Minibinder interface with the bacterial nucleoid-associated protein HOK22_03495

The binder covers a surface of HOK22_03495 made of two helical stretches and adjoining loops, including part of the tail near the C-terminus. All structures and outcomes here come from a structural model and, though likely, remain predictions that no measurement has verified.

Target sequence: MGLFGQAKDLYKLQKQAKKIKEELKNLHIEADSNGVTITINGEQEVLGVKISDEAMTQGKEELQKNLVAAFNKAIKKAQEVAAERMRGMMGDMGMDLPGLAGGGDQPKA

Starting binder, 69 residues: MSERERRERVDREMRRFMRLLYRIAREAGELDEEGQEALRDLARWAKNYLLEQGFSPDEVIRLFREAAQ

Each variant is made from the incumbent, the best design so far, and compared with it. Swaps are always in the binder. The first incumbent is the starting design, which the model cannot place reliably on the target.

Arg16 to Ile in helix 1, with Asp41 to Ala in helix 2, is disfavored by the calculation. Two charges are removed, but neither design docks convincingly, so no contact explains the result.

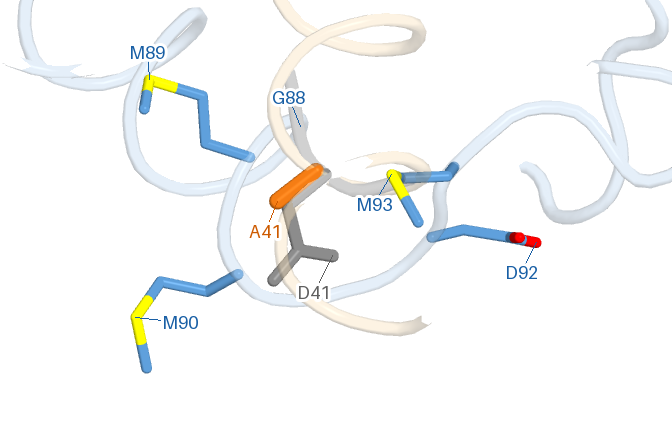
Asp41 to Ala near target Met89, Met90 and Met93, with the old binder laid onto the new pose, the old side chain gray, the new one orange and target residues blue. In every panel, a dashed line is a polar contact in that particular model; some don't hold up in repeat predictions, and the text doesn't count them.

Met14 to Ile in helix 1 leaves predicted binding about the same. A branched hydrophobic side chain replaces a flexible one, and the pose stays uncertain.

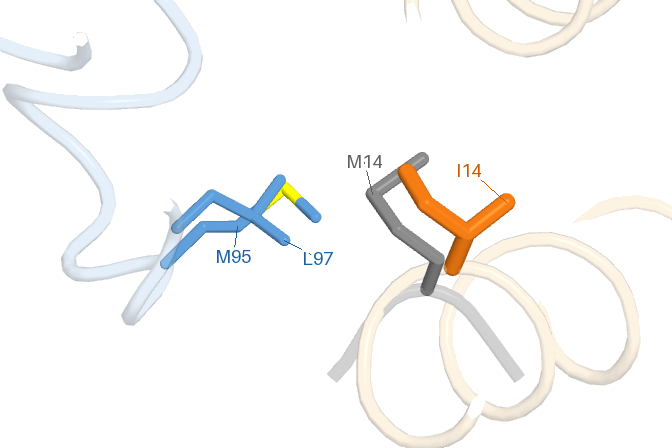
Met14 to Ile, with target Met95 and Leu97.

Glu52 to Asp in helix 2 is neither favored nor disfavored. The charge is kept on a shorter side chain, and the binder still has no settled position.

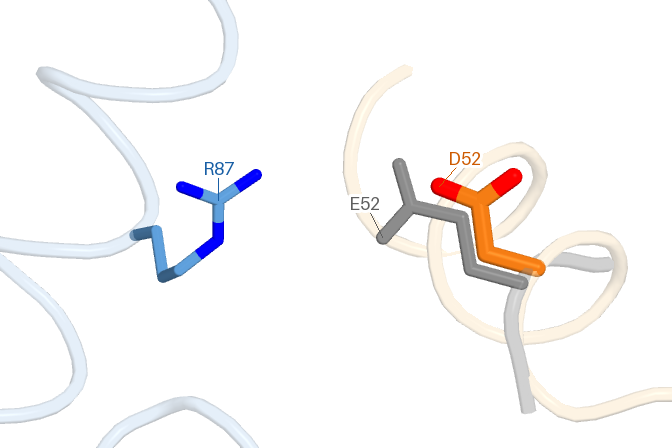
Glu52 to Asp, with target Arg87.

Pairing Leu20 to Val in helix 1 with Ala38 to Gln in helix 2 makes little difference to the calculation. One side chain shrinks and the other becomes larger and polar, without a dependable interface emerging.

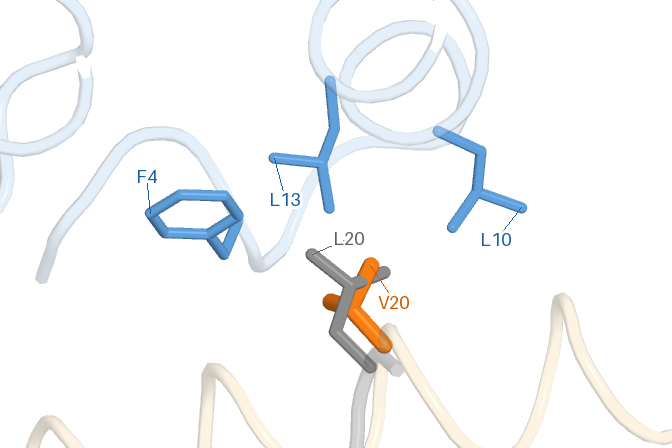
Leu20 to Val, with target Phe4, Leu10 and Leu13.

Val10 to Leu and Glu13 to Met, both in helix 1, are together predicted to weaken binding. The helix gains hydrophobic surface, but the placement is too doubtful to say why that fails to help.

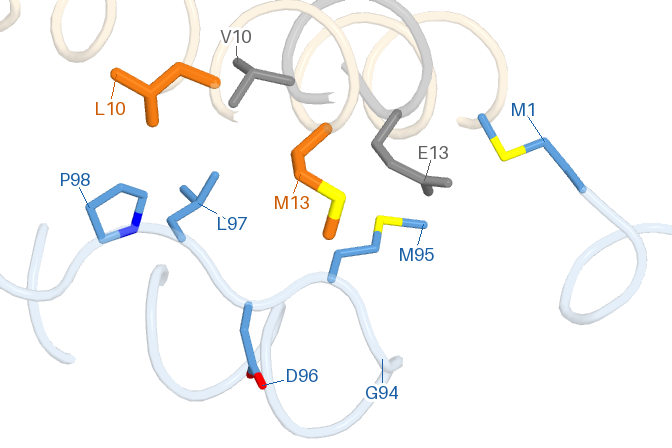
Val10 to Leu and Glu13 to Met, with target Met95, Asp96, Leu97 and Pro98.

The calculation disfavors Arg6 to Gly in helix 1 combined with Trp45 to Phe in helix 2. Glycine tends to loosen a helix, and phenylalanine offers a smaller ring with no hydrogen-bond donor. Either could matter, but there are no trustworthy contacts to compare.

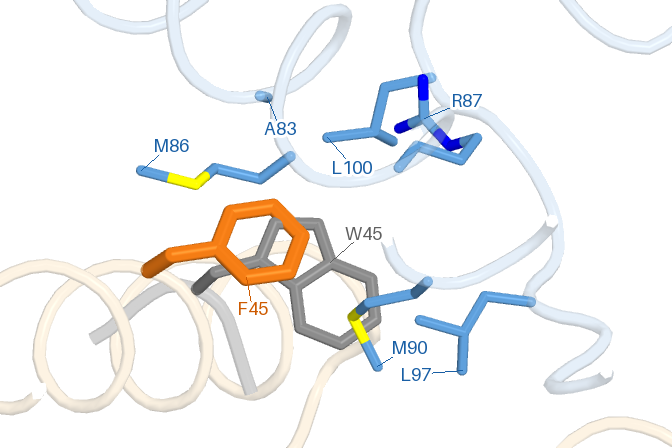
Trp45 to Phe, with target Met86, Arg87, Met90 and Leu97.

Val10 to Ile has essentially no effect on predicted binding. With one more carbon in helix 1, the docking remains unresolved.

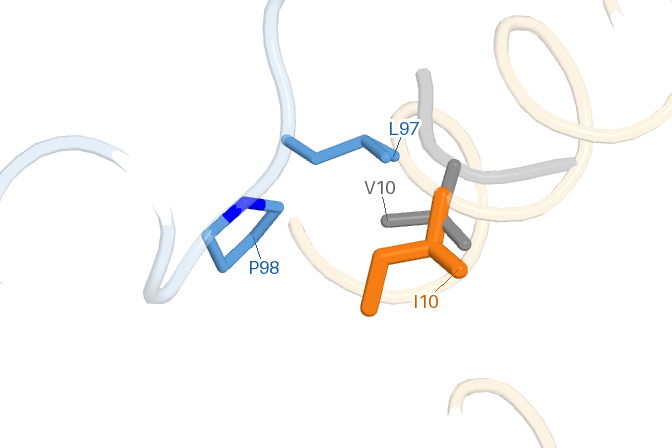
Val10 to Ile, with target Leu97 and Pro98.

Glu13 to Ile is predicted to strengthen binding. The binder now takes a defined pose, with Ile13 of helix 1 against Met95 and Leu97 in the target's tail. A nonpolar side chain plausibly suits these greasy neighbors, although the earlier pair containing Met13 cautions that hydrophobicity here is no guarantee. This variant becomes the incumbent.

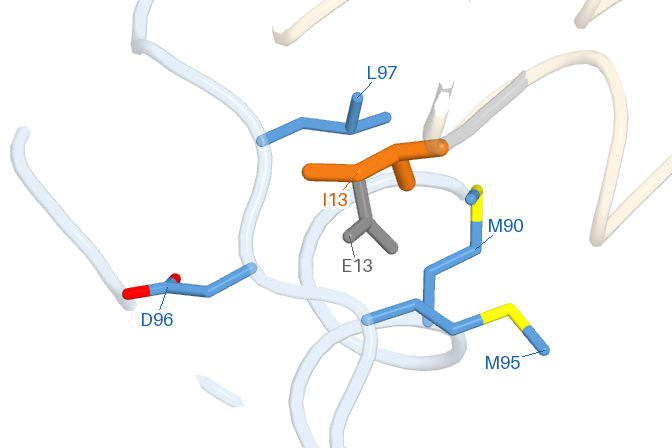
Glu13 to Ile, with target Met90, Met95 and Leu97 and the old binder laid onto the new pose.

Met14 to Gln with Leu42 to Ala is strongly disfavored. In the incumbent, Met14 in helix 1 rests on target Met90 and Leu97, while Leu42 in helix 2 meets target Ala17 and Met89. The variant no longer docks reliably, probably because making one side chain polar and trimming the other removes too much hydrophobic packing. Their separate costs are unknown.

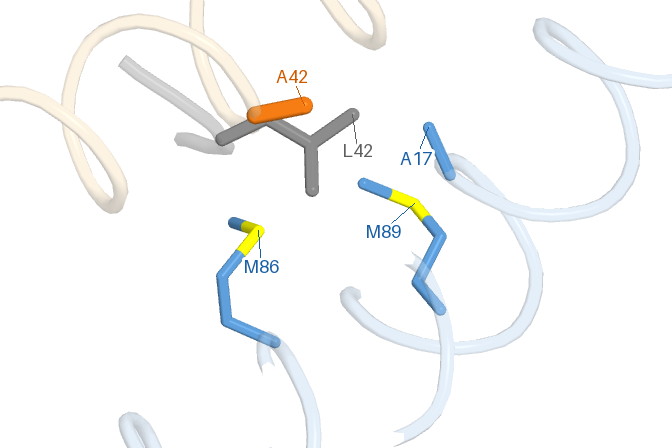
Leu42 to Ala, with target Ala17, Met86 and Met89.

Arg23 to Lys and Ile24 to Val, in helix 1, leave the prediction roughly unchanged. Arg23 has no lasting contact, whereas Lys23 hydrogen-bonds to target Gln6 and lies against target Leu10. The smaller Val24 keeps target Leu10 but loses target Leu13, and binder Glu34 loses its salt bridge to target Lys18. Gains and losses may cancel, and the incumbent stays.

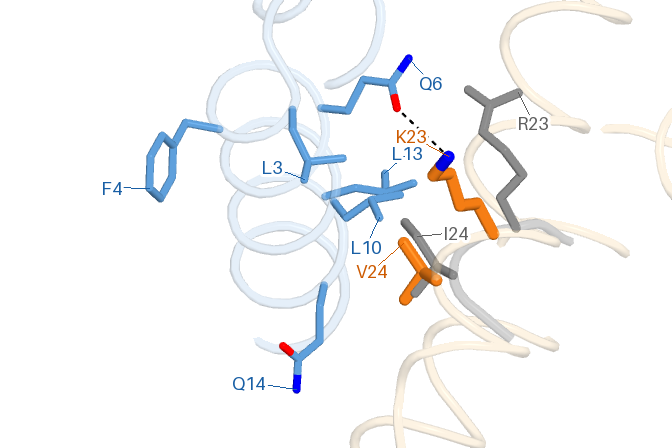
Arg23 to Lys and Ile24 to Val, with target Gln6, Leu10 and Leu13.

Lys47 to Arg with Asn48 to Val, in helix 2, is predicted to strengthen binding greatly. Neither side chain at 47 holds a contact with the target. Asn48 only grazes target Gln79, while Val48 sits against both Gln79 and Ala83 of that target helix. Better nonpolar packing is a plausible reason, but neither swap is tested alone. Both are carried into the new incumbent.

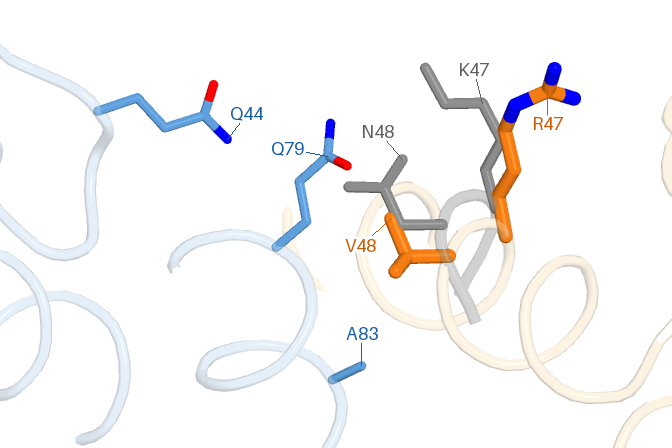
Lys47 to Arg and Asn48 to Val, with target Gln79 and Ala83.

Trp45 to Arg is predicted to weaken binding sharply. From helix 2, the tryptophan spans both target helices, touching Ile20 and Leu24 on one and Ala82 and Met86 on the other. Arginine keeps the latter pair and forms a salt bridge with target Glu43, but gives up the former, and binder Val48 loses target Ala83. Some packing appears elsewhere, yet neither that nor the charge pair seems to replace a broad ring in this hydrophobic site.

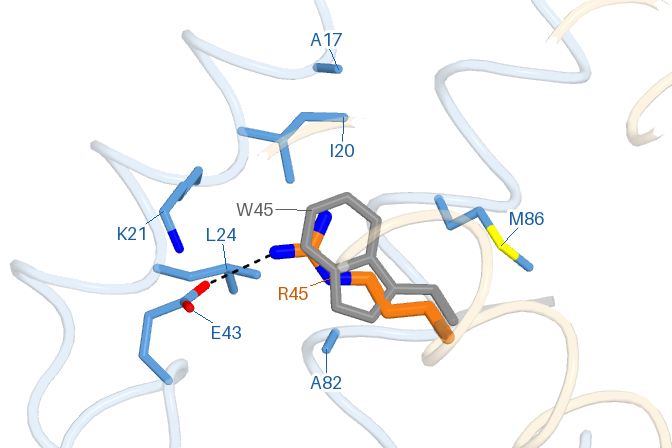
Trp45 to Arg, with target Ile20, Leu24, Glu43, Ala82 and Met86.

Arg44 to His and Tyr49 to Arg, both in helix 2, are heavily disfavored as a pair. Arg44 lies near the like charge of target Lys21. Tyr49 contacts target Met86, Leu97 and Leu100 and hydrogen-bonds to the backbone of target Pro98. After the swaps, the model cannot place the binder with any certainty. Losing the tyrosine's grip on the tail may outweigh any relief of repulsion, though His44 could also contribute.

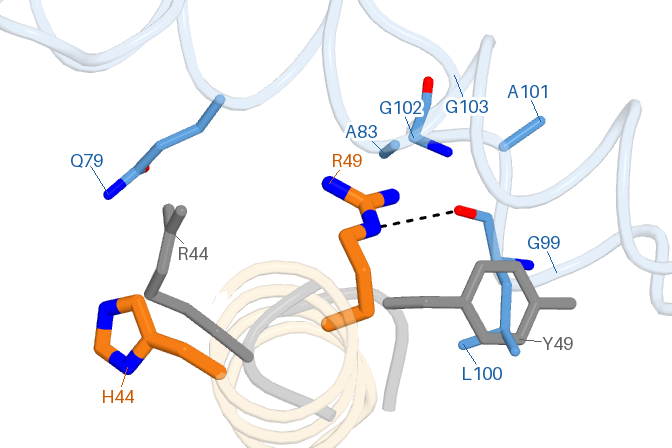
Arg44 to His and Tyr49 to Arg, with target Gln79, Ala83, Gly99 and Leu100.

Phe17 to Tyr in helix 1 is disfavored. The phenylalanine nestles among target Met89, Met90 and Met95. Tyrosine keeps all of these and adds target Met86, and binder Arg44 is no longer close to target Lys21, so the contacts alone do not explain the loss. Burying a polar hydroxyl among methionines may be the cost.

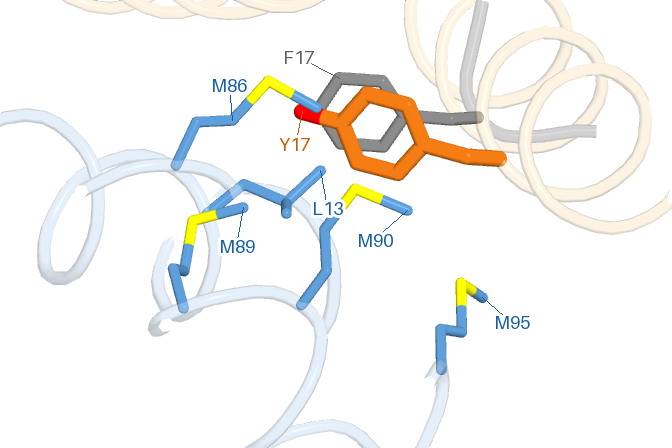
Phe17 to Tyr, with target Met86, Met89, Met90 and Met95.

With Glu37 to Lys in helix 2, predicted binding hardly moves. The glutamate forms a salt bridge with target Lys21, which the lysine only brushes. That bridge appears dispensable, and the incumbent is retained.

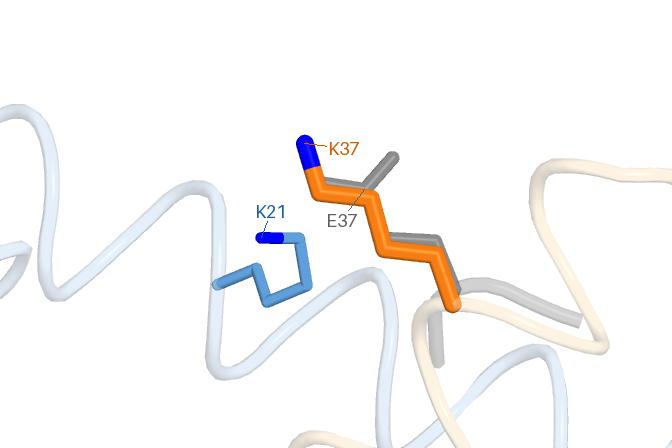
Glu37 to Lys, with target Lys21.

Ile13 to Glu with Val48 to Leu is favored by the calculation. Glu13, the starting residue, still touches target Leu97 but not Met95, and Leu48 keeps target Gln79 but not Ala83. The gains lie elsewhere: binder Phe17 and Leu42 both reach target Met86, and binder Trp45 hydrogen-bonds to target Glu43. Meanwhile Trp45 loses target Ala82, and binder Tyr49 loses target Met86. The benefit may come from this reseating and cannot be assigned to either swap. Both pass into the new incumbent.

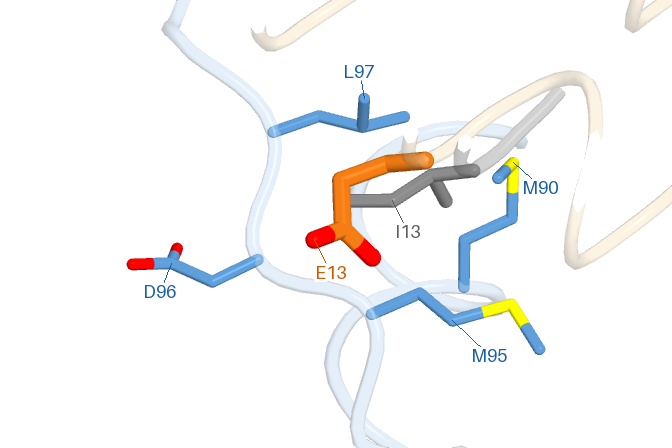
Ile13 to Glu, with target Met90, Met95, Asp96 and Leu97.

Ala46 to Trp in helix 2 is predicted to weaken binding severely. The alanine makes only glancing contact with target Met86, and with tryptophan the defined pose is lost. The large ring probably crowds an already filled part of the interface.

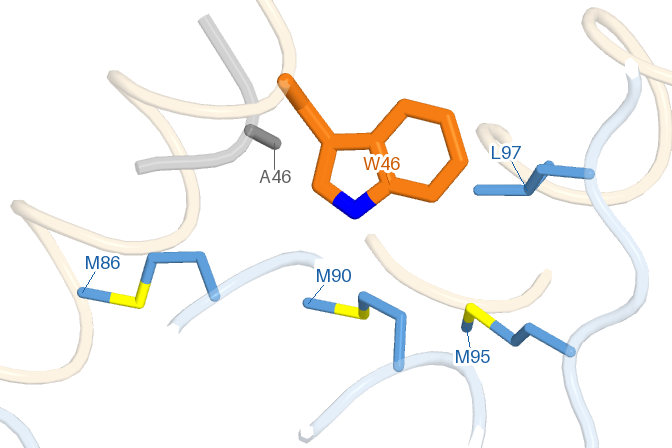
Ala46 to Trp, with target Met86, Met90, Met95 and Leu97.

The best design overall is the incumbent with Glu13 restored. It differs from the start only by Lys47 to Arg and Asn48 to Leu, yet it is strongly favored over it and has a confidently modelled interface.

Final binder: MSERERRERVDREMRRFMRLLYRIAREAGELDEEGQEALRDLARWARLYLLEQGFSPDEVIRLFREAAQ

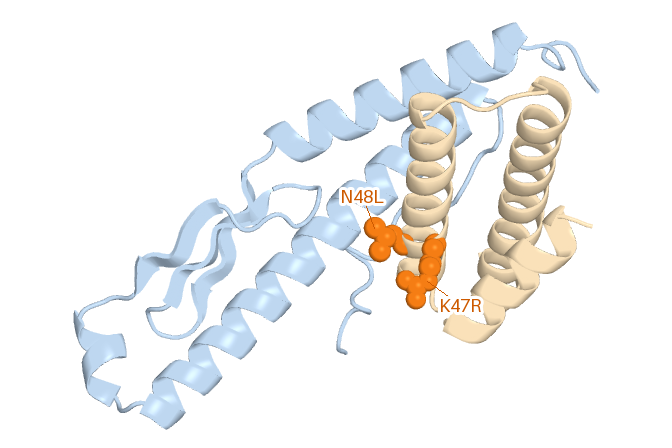
The final complex, with the target pale blue, the binder pale orange and the side chains that differ from the start as orange spheres.

Against this target, the predictions favor a hydrophobic center. Binder Phe17 sits among target Met86, Met89, Met90, Met93 and Met95, flanked by binder Met14 and Leu42. Binder Trp45 links target Ile20 and Leu24 to Met86, while binder Tyr49 holds target Leu97, Leu100 and the Pro98 backbone. A nonpolar residue at binder position 48, facing target Gln79, is favored in the company of Arg47, and position 46 does better small. Ile13 helps establish a pose but is not needed in the best design.

Around the edge, binder Arg9, Asp41, Arg44 and Glu52 pair with target Asp96, Lys21, Glu43 and Lys76 respectively, though their individual value is untested and the Glu37 bridge tolerates charge reversal. The predictions argue against a hydroxyl on the binder's ring at 17, arginine at 45 and bulk at 46. On the evidence of paired swaps, they also discourage replacing Tyr49 or stripping hydrophobic surface from positions 14 and 42.